The target is Cas2, a CRISPR-associated endoribonuclease from a Thermoplasmata archaeon. Its site for this antibody Fv spans helices rich in charged side chains, along with neighbouring strands and loops.

Target sequence: MLNRFHIMLTLIIYDISEDKPRKKLSDYLLDRGLFRVQYSSFVGDLNYHDRKVMEAEMKKFLTSEQDSVIIVPICKNCFRQHKILSNVEKRLVHTDEVEFA

Starting antibody: VH: QVQLQESGPGLVKPSETLSLTCTVSGGYFSLSNQIFGWIRQPPGKGLEWIGSIKLSGKTKYNPSLKSRVTISVDTSKNQFSLKMNSMTAADTAVYYCARIWPGPDPYYSGGIYLLVKYWGQGTLVTVSS VL: QSALTQPPSVSGAPGQRVAISCTGSSANIGKGYAVHWYQQLPRTAPKLLIYGDDPDDSGVPDRFSGSQSGTSASLVITGLQPEDEADYFCQSRDSSTKVDVFGTGTKVTVL

The two are predicted to dock like this:
Amino acid sequence: MLNRFHIMLTLIIYDISEDKPRKKLSDYLLDRGLFRVQYSSFVGDLNYHDRKVMEAEMKKFLTSEQDSVIIVPICKNCFRQHKILSNVEKRLVHTDEVEFA
Amino acid sequence: QVQLQESGPGLVKPSETLSLTCTVSGGYFSLSNQIFGWIRQPPGKGLEWIGSIKLSGKTKYNPSLKSRVTISVDTSKNQFSLKMNSMTAADTAVYYCARIWPGPDPYYSGGIYLLVKYWGQGTLVTVSS
Amino acid sequence: QSALTQPPSVSGAPGQRVAISCTGSSANIGKGYAVHWYQQLPRTAPKLLIYGDDPDDSGVPDRFSGSQSGTSASLVITGLQPEDEADYFCQSRDSSTKVDVFGTGTKVTVL
């Protein structure tokens, strides 16, 4: 059986020109439990199925020619190597690091 | 647009169990990361969160209530539920179900903020004999 | 136990400025966690009023603004209007309990 249910941290980065579709996309991502890490960047744990559903559904937010959404599944070992450079202490929130339940 | 509606009894006798159901419509009730919760408000008083549930089944409870609270989800019915045992007069409150967004954490705590975006209309539960 | 402290009430005439304080501790607001504000109009559910770092237009009138410093936060309403008469609650993450806490609530009265 393929690892279709394997959960991977997924980074979603978007560039949406019009305010209304851009707000709807960010609300859509929050509704799926993803955390905002930059103005147009979200992260969260998604299995393969949920990621594919979201790929299809997010197309409706692309209303201008230059609009785009980038979707990057990230392996755990690769994620451990991330760095954040900022003037305040900052880290990417990950569900394994945060006991929400 | 996400809509939430509480249902259940408005009157509960002391020592009995409160059971409330929240029906979710107009939203996305199929992803394991979605977060829902229960919040209560005694008449004329402030807000107290009771607990939350991800659709994966993971729960988080207010420590002061944890011993008598159970939150569950039924994805086939687009519902989640609250059970609270051993009700007393102090539990009289308006009970809200809620859709919770994970809030941004620009200052990094390792925690998830409970950003309560969508609220049900609330249902008054009175504990009286 | 670790509720954020708010004054029970504040009042002002139409057009005036009112401020609602939200006092926490080094375990919550003092850690730099964002403070969120809810407005509860009479006989309605609360509604999210101010959500910290949302870069998109929230639809909140410009006369509402939030700030935080040290262990405290403040919601300021300028140009007070009769429809602003409501209860206001702050919310912040608390690192000691690892859950979010609400403020005690403030009733704003428009005179």
């Amino acid at each position: 059986m393929l690892n279709r249910f394997h959960i991977m941290l997924t980074l979603i980065i978007y560039d949406i020109s019009e305010d209304k579709p851009r707000k709807k996309l960010s609300d859509y991502l929050l509704d799926r439990g993803l955390f905002r890490v930059q103005y147009s960047s979200f992260v969260g744990d998604l299995n393969y199925h949920d990621r594919k559903v979201m790929e299809a559904e997010m197309k409706k937010f692309l209303t201008s020619e230059q609009d785009s959404v980038i979707i990057v599944p990230i392996c755990k070992n690769c994620f451990r190597q991330h760095k954040i450079l900022s003037n305040v202490e900052k880290r990417l929130v990950h569900t394994d690091e945060v006991e929400f339940a | 647009q996400v809509q939430l509606q509480e249902s259940g009894p408005g009157l509960v006798k002391p020592s009995e169990t409160l059971s409330l159901t929240c029906t979710v419509s107009g939203g996305y009730f199929s992803l394991s990361n979605q977060i829902f919760g229960w919040i209560r408000q005694p008449p004329g008083k402030g807000l107290e969160w009771i607990g939350s549930i991800k659709l994966s089944g993971k729960t988080k409870y207010n420590p002061s209530l944890k011993s008598r609270v159970t939150i569950s989800v039924d994805t086939s019915k687009n519902q989640f539920s609250l059970k609270m045992n051993s009700m007393t007069a102090a539990d009289t409150a308006v009970y809200y179900c809620a859709r919770i967004w994970p809030g941004p954490d620009p200052y990094y705590s390792g925690g998830i903020y409970l950003l309560v975006k969508y609220w049900g209309q609330g249902t008054l539960v009175t504990v009286s004999s | 136990q670790s509720a954020l402290t708010q004054p029970p009430s504040v009042s002002g005439a139409p057009g005036q400025r009112v401020a609602i304080s939200c006092t926490g501790s080094s375990a919550n607001i003092g850690k730099g966690y964002a403070v969120h504000w809810y407005q509860q109009l009479p006989r309605t559910a609360p509604k999210l009023l101010i959500y910290g770092d949302d870069p998109d237009d929230s639809g909140v009138p410009d006369r509402f603004s939030g700030s935080q410093s040290g262990t405290s936060a403040s919601l300021v309403i300028t140009g007070l209007q009769p429809e602003d008469e409501a209860d206001y609650f702050c919310q912040s993450r608390d690192s000691s309990t690892k859950v979010d806490v609400f403020g005690t609530g403030t009733k704003v009265t428009v005179l």

Every structure and outcome here is a computer prediction, and no binding was measured. Residues are numbered sequentially along each chain. Antibody residues are marked heavy or light, and each round edits the template, the best design so far.

Problem: What does heavy Gly110Gln, in CDR-H3, do?

Solution: Predicted binding is unchanged. The glycine only grazes target Arg91, and the longer, polar glutamine finds no lasting partner.

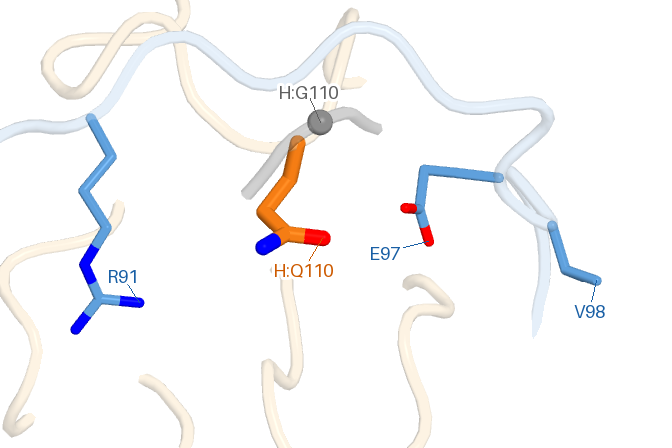
Heavy Gly110Gln near target Arg91, Glu97 and Val98, with the old side chain gray, the new one orange and target residues blue. Each close-up shows one of several predicted models, with close polar atoms joined by dashes; the description keeps to bonds found in a majority of the models.

Problem: What happens with heavy Leu31Ile in CDR-H1 plus heavy Trp101Arg in CDR-H3?

Solution: Predicted affinity falls, and the complex has no reliable pose. In the template, heavy Leu31 rests against target Arg32 and Asp50. Heavy Trp101 lies on target Asp27, Leu30 and Asp31, hydrogen bonding to the last. Arginine might seem to suit those aspartates, but it lacks the broad ring. Either edit could be responsible.

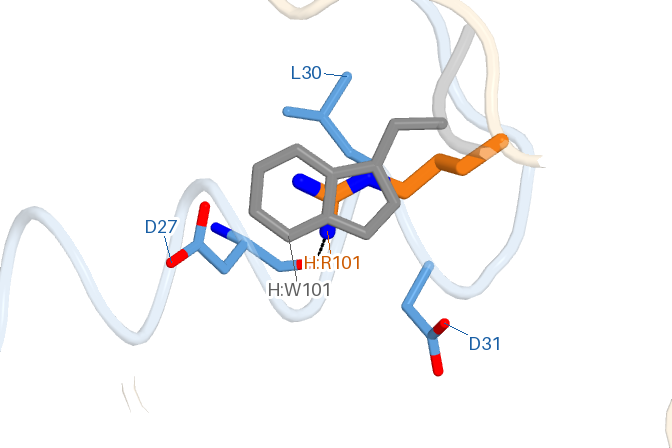
Heavy Trp101Arg with target Asp27, Leu30 and Asp31.

Problem: How does heavy Tyr108Phe, in CDR-H3, fare?

Solution: Predicted affinity holds steady. Tyrosine packs against target Glu89, whereas phenylalanine settles among target Arg36, Val37, Lys90, Arg91 and Leu92 and makes a backbone hydrogen bond with Arg91. A wider spread of contacts need not mean a better design.

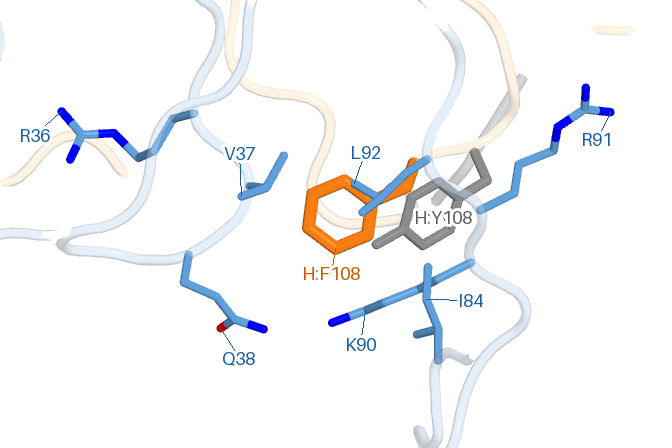
Heavy Tyr108Phe with target residues including Arg36, Val37, Lys90, Arg91 and Leu92.

Problem: What about light Tyr51Phe in the framework with light Asp56Glu in CDR-L2?

Solution: Predicted binding stays about level. Light position 51 loses a faint touch on target Leu30. Glutamate keeps the aspartate's salt bridge to target Arg22, but not its packing on Lys23 or hydrogen bond to Ser26. Retaining the charge may be enough.

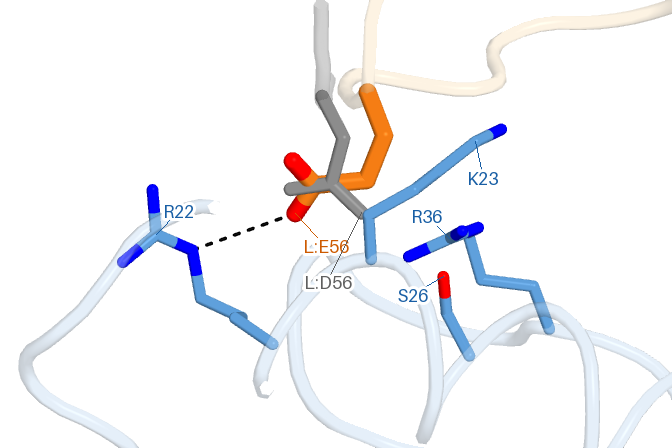
Light Asp56Glu with target Arg22, Lys23, Ser26 and Arg36.

Problem: What comes of pairing heavy Lys58Ser in CDR-H2 with heavy Trp101Arg?

Solution: Predicted binding is sharply reduced, with no trustworthy pose. Heavy Lys58 has no steady contact to lose. Suspicion therefore falls on removing the tryptophan from target Asp27, Leu30 and Asp31, an edit shared with round 2 but not tested alone.

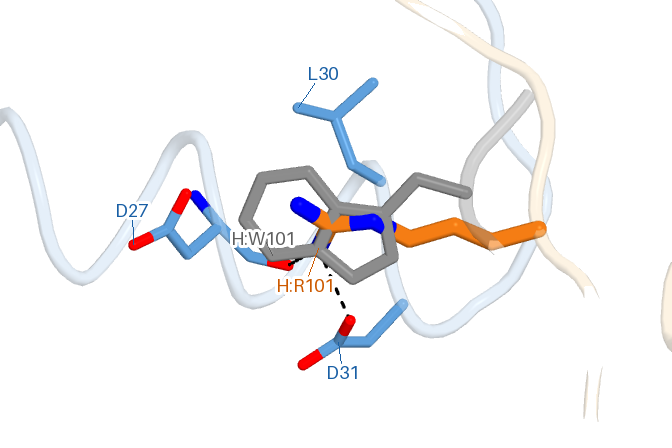
Heavy Trp101Arg beside target Asp27, Leu30 and Asp31.

Problem: What does light Asp100Glu, in CDR-L3, do?

Solution: Predicted binding is improved, and the edit joins the template. Neither acid makes steady contact with the target. Elsewhere, heavy Leu31 gains packing on target Met54 and heavy Tyr108 leaves target Glu89, but the contacts do not clearly explain the gain.

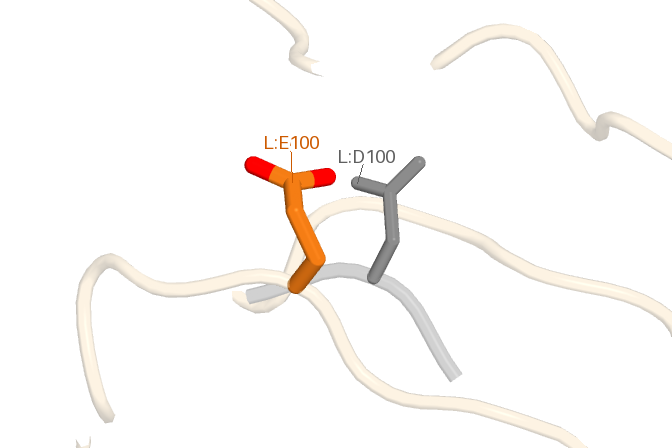
Light Asp100Glu, with no target residue close enough to draw.

Problem: How do heavy Pro106Leu in CDR-H3 and light Ser95Tyr in CDR-L3 fare together?

Solution: Predicted affinity is much the same. Proline skims target Arg91, while leucine packs against target Arg36, Val37 and Gln38. Light position 95 makes no steady contact either way. The pose shifts and light CDR-L2 loses contacts with target Ser26 and Arg36, perhaps cancelling the new packing.

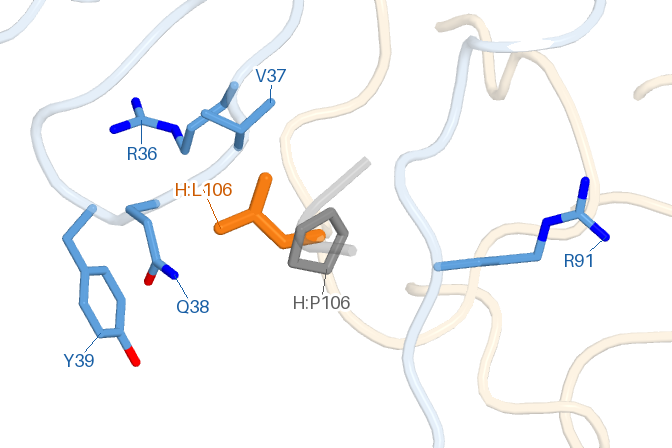
Heavy Pro106Leu with target Arg36, Val37, Gln38, Tyr39 and Arg91.

Problem: What follows from light Pro55Val, in CDR-L2?

Solution: Predicted binding is unchanged. Valine gives up the proline's packing on target Arg36 and Tyr39, and light Asp54 loses its salt bridges to target Lys23 and Arg36. Heavy Pro106 now packs on that arginine, which may compensate.

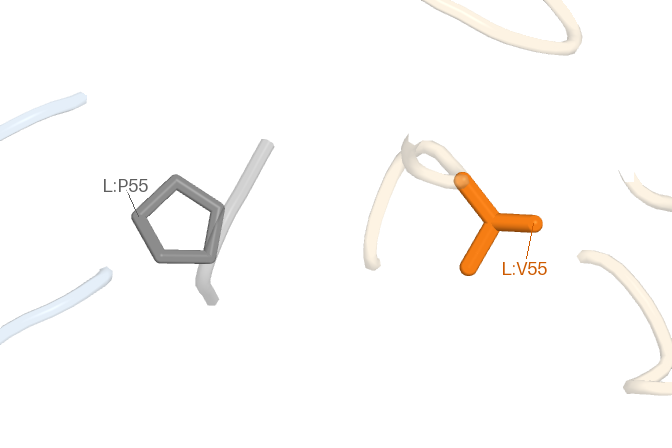
Light Pro55Val, with the old binder laid onto the new pose and no target residue near enough to draw.

Problem: And light Asp56Trp, next door?

Solution: This is expected to be a much weaker binder, and no dependable pose emerges. The aspartate forms salt bridges with target Arg22 and Arg36, packs on Lys23 and hydrogen bonds to Ser26. Since glutamate was tolerated, this basic patch probably favors an acid over a bulky, neutral ring.

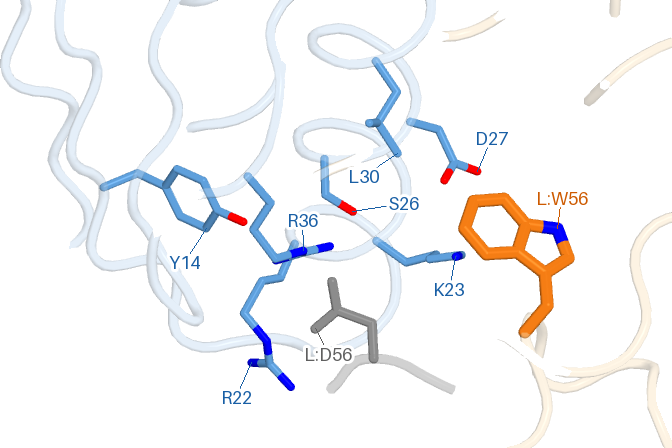
Light Asp56Trp on the earlier design's pose, with target residues including Arg22, Lys23, Ser26 and Arg36.

Problem: What do heavy Tyr28Ser and heavy Asn33Ser, both in CDR-H1, do?

Solution: Predicted affinity rises, and both edits are carried forward. Tyrosine packed against target Arg32, which the serine replacing it hardly reaches. At heavy position 33, hydrogen bonding moves from the backbone of target Gly33 and Asp45 to that of Arg32. The pose shifts, bringing heavy Ile35 against target Gly33. Smaller side chains may let the loop seat better, though neither edit can be credited alone.

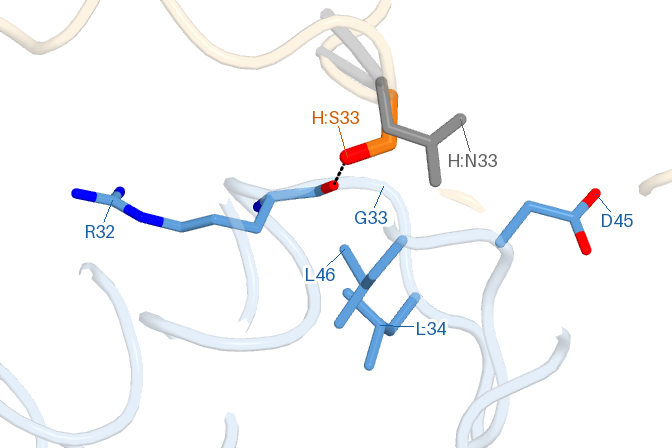
Heavy Asn33Ser with target Arg32, Gly33, Leu34, Asp45 and Leu46.

Problem: What about following with heavy Ser28Ala?

Solution: Predicted binding holds level. Both residues only brush target Arg32, so the hydroxyl seems dispensable, although the pose moves and heavy Ile35 leaves target Gly33.

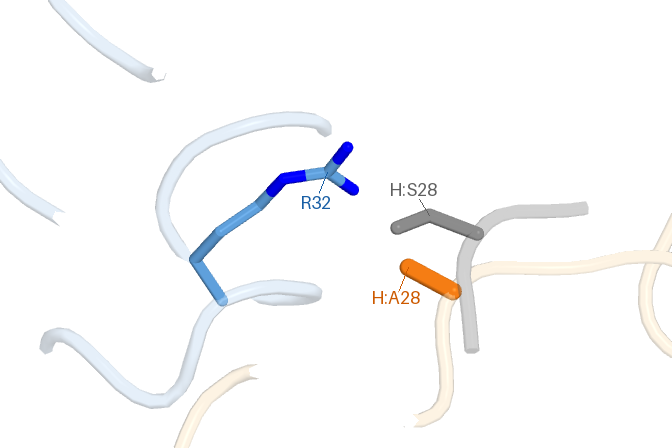
Heavy Ser28Ala beside target Arg32.

Problem: How does heavy Leu31Phe, in CDR-H1, fare?

Solution: It is predicted to boost binding and enters the template. Phenylalanine keeps the leucine's packing on target Arg32, Asp50 and Met54 and also reaches Val53, so the ring probably covers this partly hydrophobic surface more fully. Heavy Gln34 also hydrogen bonds to the backbone of target Asp31, and heavy Arg99 no longer sits close to the like charge of target Arg32.

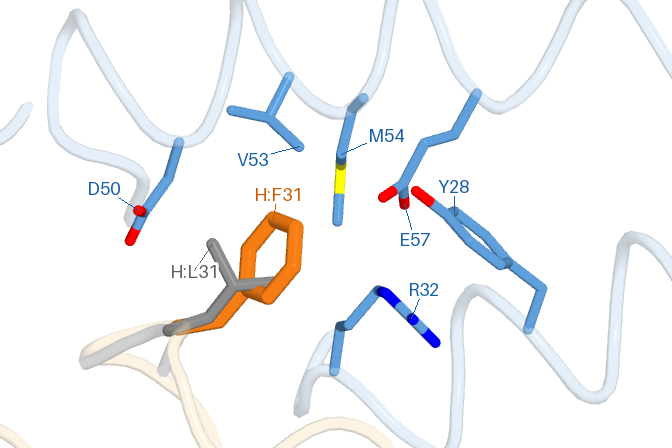
Heavy Leu31Phe with target residues including Arg32, Asp50, Val53 and Met54.

Problem: What happens when heavy Lys58Ser is combined with light Asp54Asn in CDR-L2?

Solution: Predicted affinity is about the same. Heavy position 58 loses only glancing contact with target Glu97 and Phe100. The neutral asparagine drops the salt bridge to target Lys23, but the pose shifts and light Asp57 takes it over. Tolerance of serine here further implicates heavy Trp101Arg in round 5.

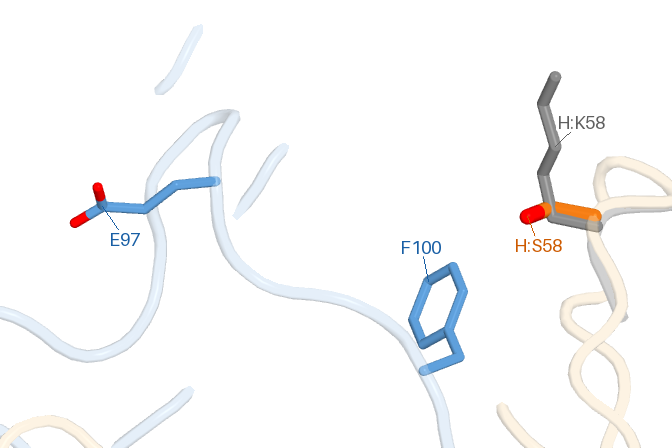
Heavy Lys58Ser with target Glu97 and Phe100.

Problem: What does heavy Tyr108Phe do alongside light Pro55Arg?

Solution: Predicted binding is unchanged. Tyrosine grazes target Arg91 and Val93, whereas phenylalanine packs on target Val37 and Lys90. The new arginine abandons the proline's contacts with target Arg36 and Tyr39. Light Asp54 and Asp56 lose their salt bridges, while light Asp57 again pairs with target Lys23, possibly offsetting the loss.

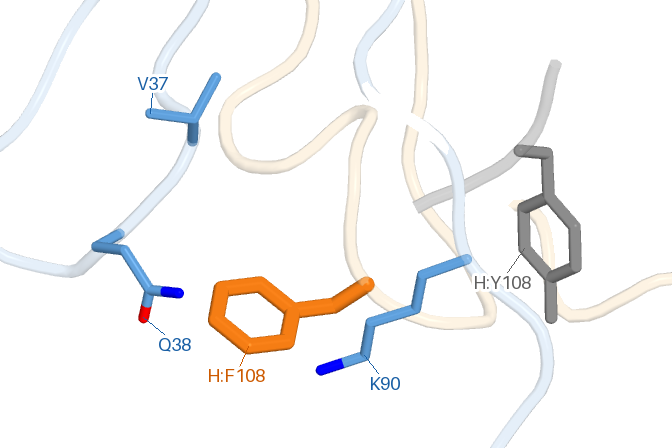
Heavy Tyr108Phe with target Val37, Gln38 and Lys90, the old binder laid onto the new pose.

The best design comes from round 12 and carries heavy Tyr28Ser, Leu31Phe and Asn33Ser, plus light Asp100Glu. It is expected to be a much stronger binder than the start, though its modelled interface is only moderately certain.

Final antibody: VH: QVQLQESGPGLVKPSETLSLTCTVSGGSFSFSSQIFGWIRQPPGKGLEWIGSIKLSGKTKYNPSLKSRVTISVDTSKNQFSLKMNSMTAADTAVYYCARIWPGPDPYYSGGIYLLVKYWGQGTLVTVSS VL: QSALTQPPSVSGAPGQRVAISCTGSSANIGKGYAVHWYQQLPRTAPKLLIYGDDPDDSGVPDRFSGSQSGTSASLVITGLQPEDEADYFCQSRDSSTKVEVFGTGTKVTVL

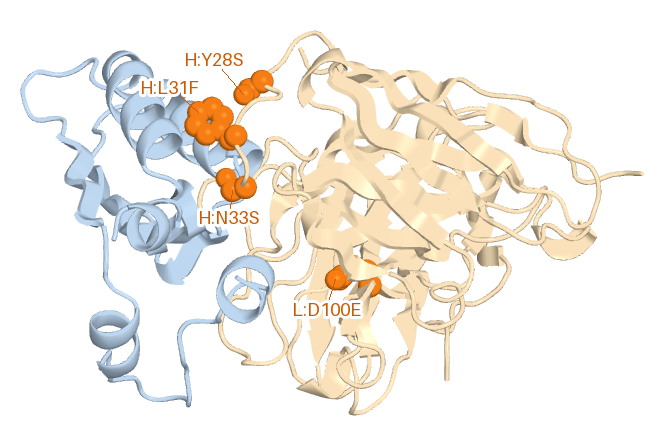
The final complex, with the target pale blue, the antibody pale orange and side chains that differ from the start as orange spheres.

For this target, the predictions favor an aromatic ring at heavy position 31, against target Arg32, Asp50, Val53 and Met54, with small residues at heavy 28 and 33. They favor keeping heavy Trp101 over target Asp27, Leu30 and Asp31. Beside it, heavy Pro102 packs on target Leu30 and Phe35 and heavy Arg99 pairs with target Asp31, though neither was varied. Light CDR-L2 should offer acids to target Arg22, Lys23 and Arg36, especially at light position 56, although the exact pairings can shift. Glutamate at light 100 is favored for unclear reasons. Avoid a bulky neutral residue at light 56 and, probably, arginine at heavy 101, and expect little from extra packing at heavy 106 or 108.